# A nanobody on the sheet face of 3-demethylubiquinone-9 3-methyltransferase

The surface covered by this nanobody was a stretch of β-sheet, with a neighbouring helix and loop, on 3-demethylubiquinone-9 3-methyltransferase from Bacillales. All structures and binding effects described here came from prediction, not measurement.

Target: MSTSLIPFLEMNGNANEAIDFYVKALDAKVVYTLRFGDSPGNQELSPEKRDLVSFAVLKIGESELHLTDNVTGSSYQKGTQVTIVVQTNDKAKATQYFEALKQGGQVNNPMQASFFSPAYGNITDKFGVTFRILAKGRQ

Starting nanobody: DVQLQASGGGSVQAGGSLRLSCVASQNVSSFYEIGWYRQVPGSQRERVALIVYERAEYAGSVEGRFTISRDNAKNSIYLQMNNLKPEDSAVYYCRAFKYGEYWGQGTQVTVSS

In silico complex, binder last:
């Protein structure tokens, strides 16, 4: 028996774009994808809806990121309380991830050395997902 | 490695019911996908019922008649098949997927008119 936490992104029709973006930006690997058109009960959906992501799993280092496209028509609101931490032992990788993730997004804290990390930055990406990116060091 | 053991097939008259079982060698809630497929000789295996992202999804031809369920304590999934029709006759396979694809050995369902 085990307990784990997994970040799960509720996208608004753009999960395919987000998947491609995270593959490039974070070296994510796609380990599972089910589109609505692949599901046994959804053969009559429009071509656009059939291509939406029912469920996807990305592997990023030792962690997973799950994604779906919200097709229910329920309220969609972006929150600000939760961020995803991307940490690495490699200062150059932290900078690389930051530069890639910030494309089309908003820099909240520029990538720079800080009291607790030789390279720390904070961005909200073009999908509204906020990342804290840091290199581990001096530990 | 994951082993899946399917059972519960048999012969039944049209309108009858059967319940298929699949016992896994590990926790059935740990997979990205787990469910049932079926195959008629000469055809590809077709998806029947899946549990993905904590929801059940069914082929249109079985919706309303078949119910998939999961029992984590017994490492098992089930397919309750009601109002069976001759066209439901097939070998039924359970399948699980995470970092690899795993299949049960299959169980034959035969529905007489």
């Amino acid at each position: 028996m085990s307990t784990s936490l997994i970040p799960f992104l509720e996208m608004n029709g753009n999960a395919n774009e987000a998947i491609d973006f995270y593959v490039k930006a974070l070296d994510a690997k796609v380990v599972y994808t089910l589109r609505f058109g692949d599901s046994p009960g959804n053969q009559e959906l429009s071509p656009e809806k059939r291509d939406l992501v029912s469920f996807a799993v990305l592997k990023i280092g030792e962690s997973e990121l799950h994604l779906t496209d919200n097709v229910t028509g329920s309220s969609y609101q972006k929150g600000t309380q939760v961020t995803i931490v991307v940490q690495t032992n490699d200062k150059a990788k932290a900078t690389q991830y930051f530069e890639a993730l910030k494309q089309g997004g908003q820099v909240n804290n520029p990538m720079q050395a800080s009291f607790f990390s030789p390279a720390y930055g904070n961005i909200t990406d073009k999908f509204g997902v906020t990342f804290r990116i840091l290199a581990k060091g001096r530990q | 490695d994951v082993q899946l053991q399917a059972s519960g097939g048999g012969s039944v008259q049209a309108g009858g019911s059967l319940r298929l079982s699949c016992v896994a060698s590990q926790n059935v809630s740990s997979f990205y996908e787990i469910g049932w497929y079926r195959q008629v000789p000469g055809s590809q295996r077709e998806r029947v019922a899946l549990i993905v992202y904590e929801r059940a999804e069914y082929a249109g031809s079985v919706e309303g008649r078949f119910t998939i369920s999961r029992d984590n304590a017994k490492n098992s999934i089930y397919l309750q098949m009601n109002n069976l029709k001759p066209e439901d006759s097939a070998v039924y396979y359970c399948r699980a997927f995470k970092y690899g694809e795993y299949w049960g050995q299959g169980t034959q369902v035969t529905v007489s008119s």

The target's sheet presented hydrophobic side chains, including Phe8, Val31, Tyr32, Leu34, Phe55 and Val57, beside the charged Lys59 and Glu64. The loop ran through Ser39, Pro40 and Gly41. Numbering is sequential along each chain rather than by an antibody scheme, and both chains have a Tyr32. Each candidate was made from the template, meaning the best design so far, and compared with it.

## CDR2 along the sheet and loop

With the starting design as the baseline, changing binder Tyr53 to Asn and Tyr58 to Leu raised predicted affinity. Asn53 lay against target Phe8 and Phe55, as the tyrosine had. Leu58 kept the hydrogen bond to target Gly41, which joined the two backbones and needed no particular side chain. These unchanged contacts did not explain the gain. The candidate became the template.

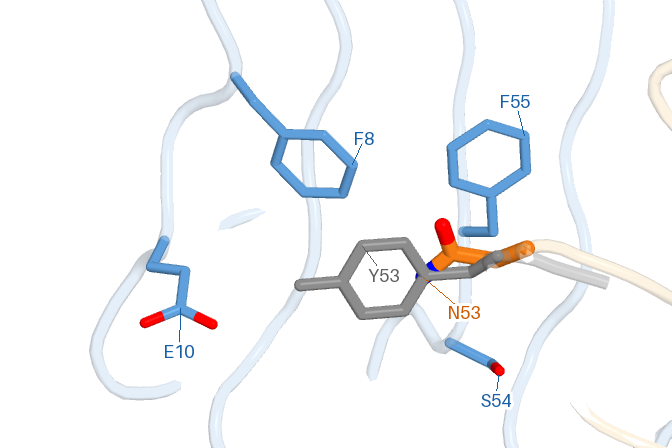
Binder Tyr53 to Asn near target Phe8 and Phe55, with the old side chain gray, the new one orange and target residues blue. Here and below, any dashes link polar atoms that lie close in one sampled model; a bond that most other predictions lack is treated as absent in the text.

The effect of returning binder Leu58 to Tyr on predicted binding was about neutral. The backbone bond to target Gly41 persisted, although binder Ala59 lost its contact with target Pro40. This suggested that the earlier gain had come mainly from Asn53. The template kept Leu58.

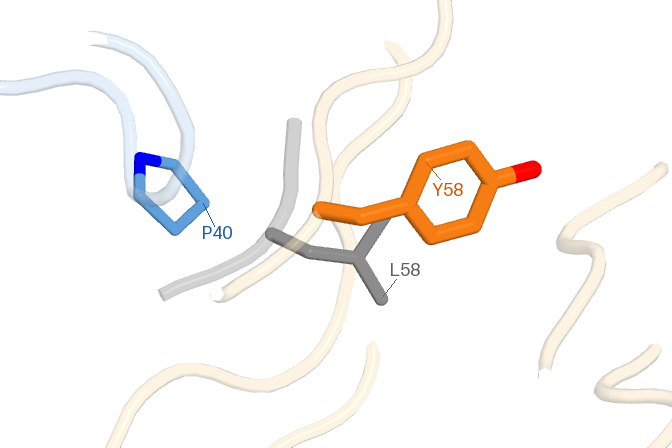
Binder Leu58 to Tyr beside target Pro40.

## The region around target Glu64 and Phe55

When binder Tyr32 to Leu and Tyr99 to Leu were engineered in together, the predicted partnership became far looser. Both tyrosines had hydrogen-bonded to target Glu64, and binder Tyr32 had also rested on target Val31, Tyr32 and Val57. No reliable pose emerged, plausibly because leucine offers neither a hydroxyl nor a flat ring.

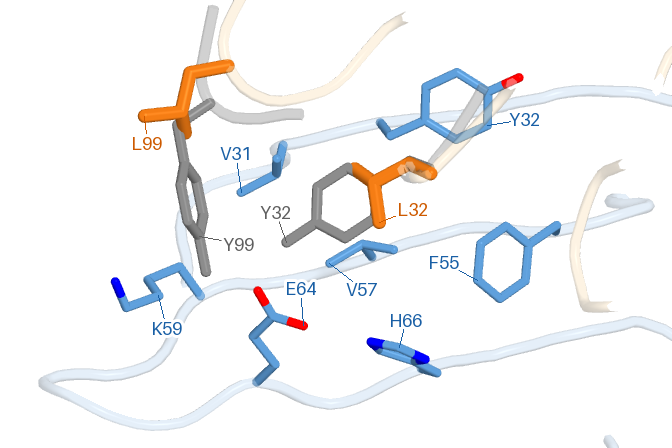
Binder Tyr32 to Leu and Tyr99 to Leu near target Val31, Tyr32, Val57 and Glu64.

Binder Asn53 to Ser with Leu58 to Met kept predicted affinity near baseline. The shorter serine still touched target Phe55 but no longer reached Phe8, while Met58 retained the backbone bond to target Gly41. The Phe8 contact therefore seemed dispensable in this pairing. The template was unchanged.

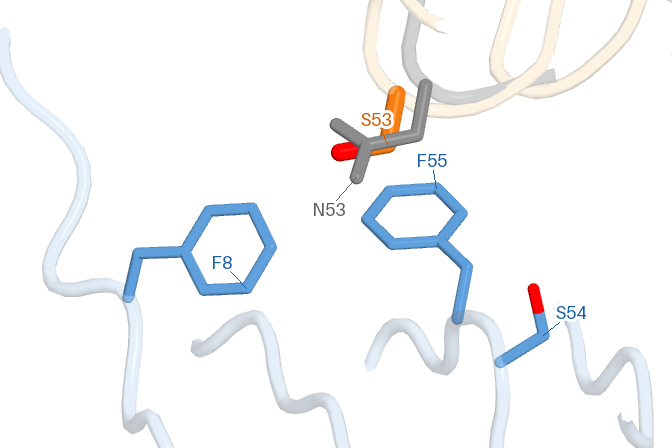
Binder Asn53 to Ser near target Phe8, Ser54 and Phe55.

The effect of binder Tyr32 to Thr with Arg55 to His on modelled binding was strongly negative. The tyrosine had linked the target's hydrophobic patch to Glu64, and the arginine had hydrogen-bonded to target Ser54. The candidate could not be placed with confidence. Both replacements had less reach, but their effects could not be separated.

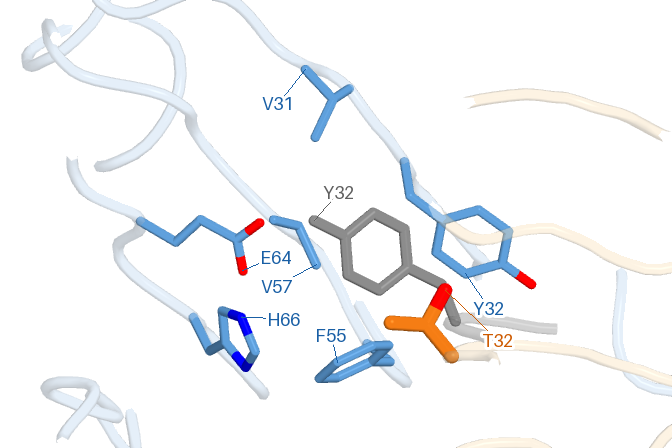
Binder Tyr32 to Thr, laid onto the template's pose, near target Val31, Tyr32, Val57 and Glu64.

With binder Glu33 to Met and Tyr99 to Asp, the target was predicted to find a much looser partner. Glu33 had both leaned on and hydrogen-bonded to target Tyr32, while Tyr99 had bonded to target Glu64. The pose became uncertain. Methionine is a poor hydrogen-bond partner, and aspartate might have repelled Glu64, so either could have contributed.

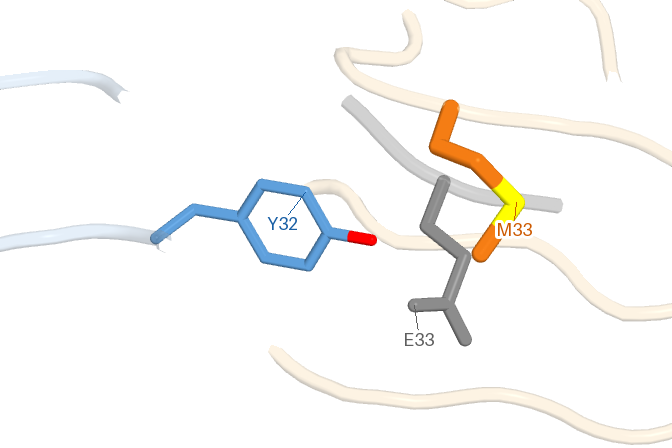
Binder Glu33 to Met beside target Tyr32.

Against the same template, binder Tyr32 to Leu alone lowered predicted affinity. Leucine still met target Tyr32 and Val57 but lost Val31 and all contact with Glu64. Hydrophobic bulk apparently replaced only part of the tyrosine's role. The drop was smaller than with both tyrosines changed to leucine, implying that binder Tyr99 also mattered.

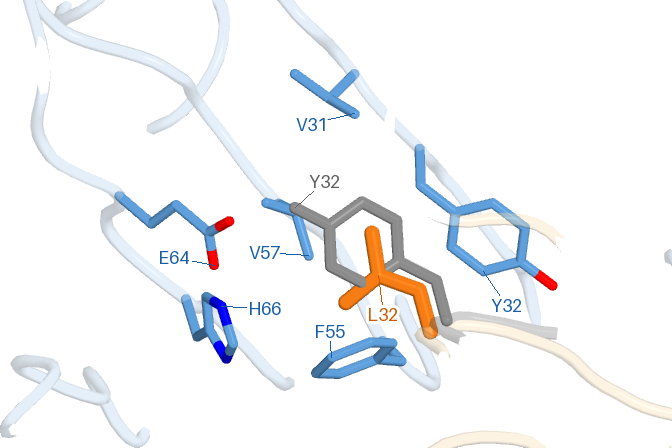
Binder Tyr32 to Leu near target Val31, Tyr32, Val57 and Glu64.

The computed effect of binder Lys98 to Met on binding was sharply negative. Lysine had only grazed target Val31 and Glu64, yet the candidate had no dependable pose. Such light contacts did not explain so large a loss.

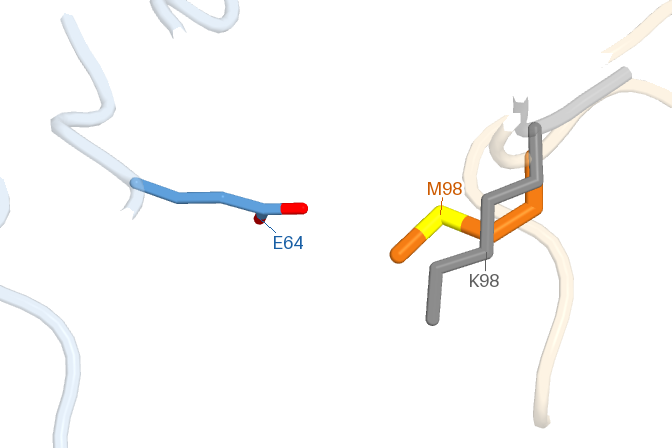
Binder Lys98 to Met, laid onto the template's pose, near target Glu64.

## The target's Ser39 to Gly41 loop

Engineering in binder Glu57 to Gly gave the target a tighter predicted partner. The glutamate's hydrogen bond to target Ser39 disappeared, and glycine only brushed Ser39 and Pro40. Elsewhere, binder Tyr32 gained contact with target Phe55, while binder Ala59 eased away from target Pro40. Removing the side chain may have let the nanobody settle better on the sheet. This candidate became the template.

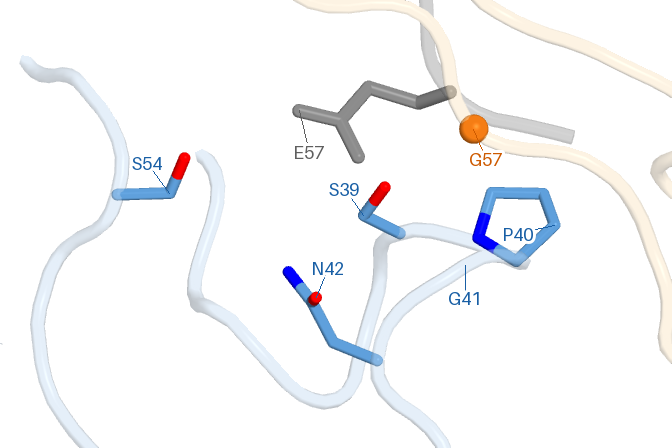
Binder Glu57 to Gly beside target Ser39, Pro40 and Gly41.

Relative to that template, binder Leu58 to Asn with Phe97 to Met reduced predicted affinity. Leu58 had by then been only skimming target Pro40 and Gly41, and Asn58 restored the backbone bond to Gly41. Met97 still met target Tyr32, but binder Arg47 lost its contact with target Pro40. That loss or the missing aromatic ring may have outweighed the recovered bond.

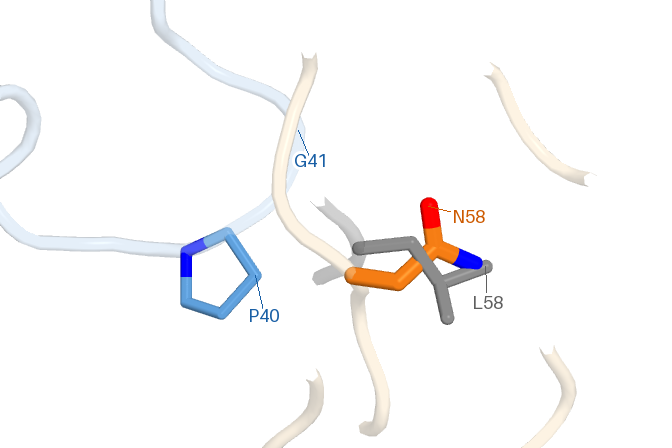
Binder Leu58 to Asn beside target Pro40 and Gly41.

## The aromatic residues of the target's sheet

The predicted effect of binder Tyr32 to His with Ala59 to Met was heavily negative. The tyrosine had covered target Val31, Tyr32, Phe55 and Val57 while bonding to Glu64, whereas the alanine had scarcely reached target Pro40. No convincing pose was found. The smaller, more polar histidine was a likely cause, though crowding by methionine could not be excluded.

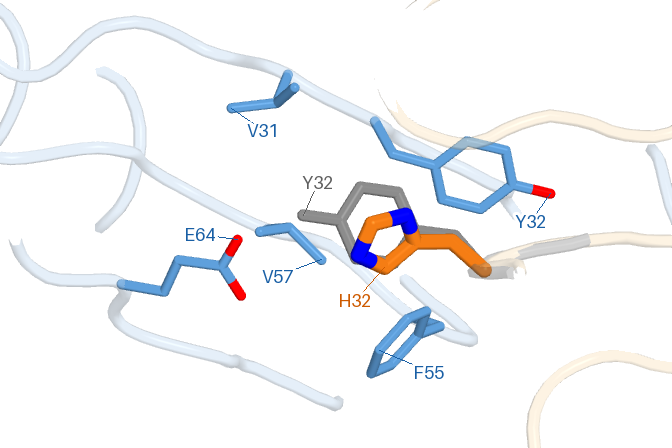
Binder Tyr32 to His, laid onto the template's pose, near target Tyr32, Phe55, Val57 and Glu64.

Once binder Asn53 to Asp and Leu58 to Tyr were introduced, the nanobody was expected to be a far looser partner. Asp53 kept target Phe55 but lost Phe8, and Tyr58 made the backbone bond to target Gly41. Tyr58 had been neutral on an earlier template, and the serine candidate had lost Phe8 without evident cost. The likeliest explanation was therefore a negative charge placed against hydrophobic rings.

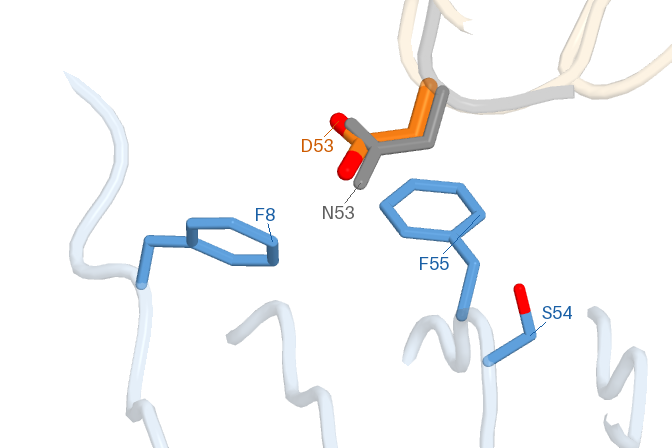
Binder Asn53 to Asp near target Phe8, Ser54 and Phe55.

With the template as the baseline, binder Phe97 to His lowered computed affinity. Histidine remained against target Tyr32, and binder Tyr99 gained a hydrogen bond to target Lys59, but binder Tyr32 lost target Phe55. The larger, less polar phenyl ring seemed to suit this patch better.

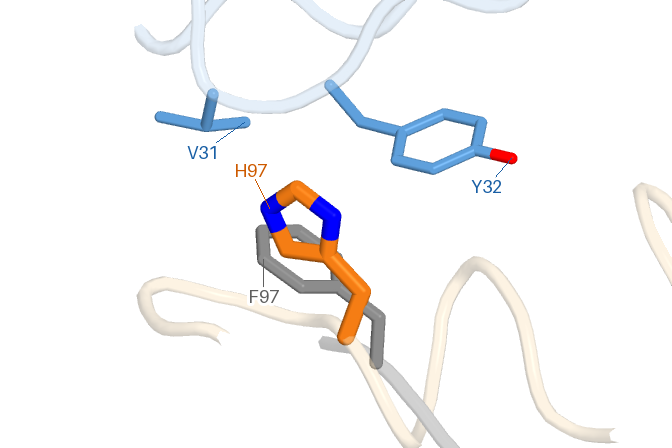
Binder Phe97 to His near target Val31 and Tyr32.

The effect of binder Tyr32 to Glu on predicted binding was severely negative, and the pose could not be established. The substitution removed the ring covering target Val31, Tyr32, Phe55 and Val57. It also replaced the hydrogen-bond donor to target Glu64 with a like charge, which probably compounded the loss.

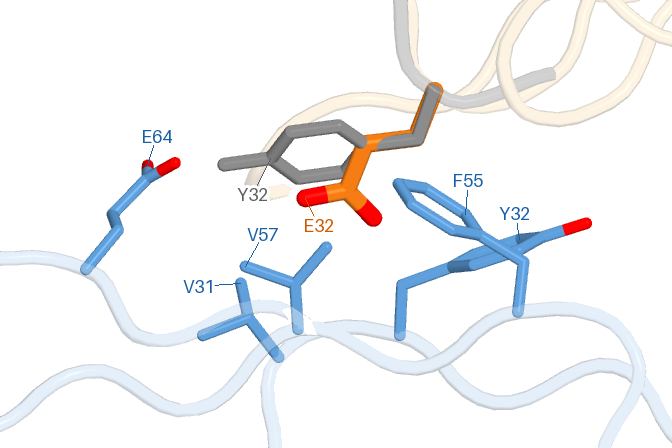
Binder Tyr32 to Glu, laid onto the template's pose, near target Val31, Phe55, Val57 and Glu64.

## CDR2 and CDR3 across the site

With binder Ala56 to Thr and Lys98 to Tyr engineered in, the target was predicted to find a tighter partner. Position 56 made no lasting target contact before or after, and Tyr98 gave up the lysine's faint touch on target Val31. However, binder Arg55 now lay against target Phe36 and hydrogen-bonded to the backbone and side chain of target Ser54. The benefit was probably indirect, perhaps through loop shape, and could not be assigned to either substitution. Both were carried into the template.

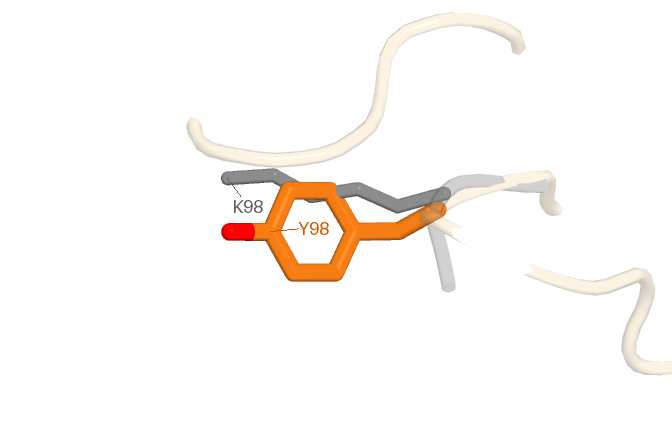
Binder Lys98 to Tyr, with no target residue close enough to be drawn.

Against this template, binder Phe97 to Ile with Tyr99 to Val greatly lowered predicted affinity. Ile97 kept target Tyr32 but lost Val31. Val99 made no stable contact, whereas the tyrosine had reached target Val31, Lys59 and Glu64 and hydrogen-bonded to the last. Binder Tyr32 gained packing against target Glu64, but binder Arg55 left target Phe36 and binder Leu58 lost a backbone bond to target Pro40. The short, branched side chains seemed unable to span what the rings had covered.

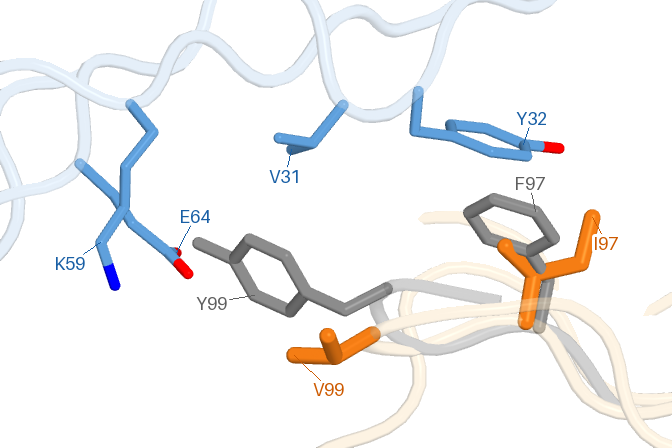
Binder Phe97 to Ile and Tyr99 to Val near target Val31, Tyr32, Lys59 and Glu64.

The modelled effect of binder Val52 to Lys with Arg55 to Ala was strongly negative, with no trustworthy pose. Valine had nestled among target Tyr32, Leu34 and Phe55, an unpromising setting for a charge. Alanine could not reproduce the arginine's contacts with target Phe36 and Ser54. Either change could have accounted for the result.

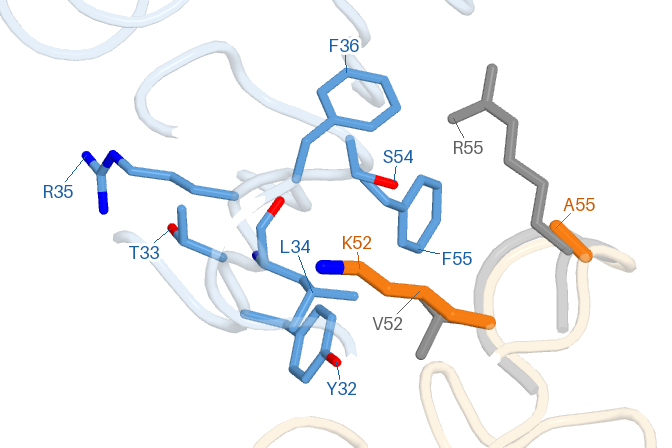
Binder Val52 to Lys and Arg55 to Ala, laid onto the template's pose, near target Leu34, Phe36, Ser54 and Phe55.

## What the target wanted from a binder

The best design combined Tyr53 to Asn, Ala56 to Thr, Glu57 to Gly, Tyr58 to Leu and Lys98 to Tyr. Its predicted binding was far better than that of the starting nanobody, with moderate confidence in the interface.

Final nanobody: DVQLQASGGGSVQAGGSLRLSCVASQNVSSFYEIGWYRQVPGSQRERVALIVNERTGLAGSVEGRFTISRDNAKNSIYLQMNNLKPEDSAVYYCRAFYYGEYWGQGTQVTVSS

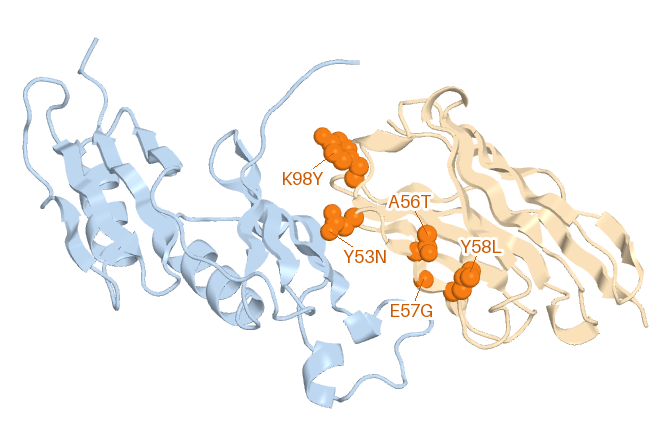
The final complex, with the target pale blue, the binder pale orange and side chains that differ from the start as orange spheres.

The predictions favored an aromatic core on the binder. Tyr32 covered the target's hydrophobic strands and offered a hydroxyl to Glu64, and every candidate that replaced it fared worse. Phe97 suited target Val31 and Tyr32, while binder Tyr99 supplied another hydroxyl to target Glu64. They also favored keeping binder Glu33 at target Tyr32, hydrophobic Val52 at target Leu34 and Phe55, and the long Arg55 at target Phe36 and Ser54, though these were changed only in pairs.

Elsewhere on the binder, the models favored a small, uncharged polar residue at 53, glycine at 57, and Thr56 together with Tyr98. Position 58 bonded through its backbone and accepted several side chains. The predictions argued against shrinking the core aromatics, placing acids near target Glu64 or charges against the hydrophobic patch, and assuming that a lightly contacting position such as binder 98 was free to change.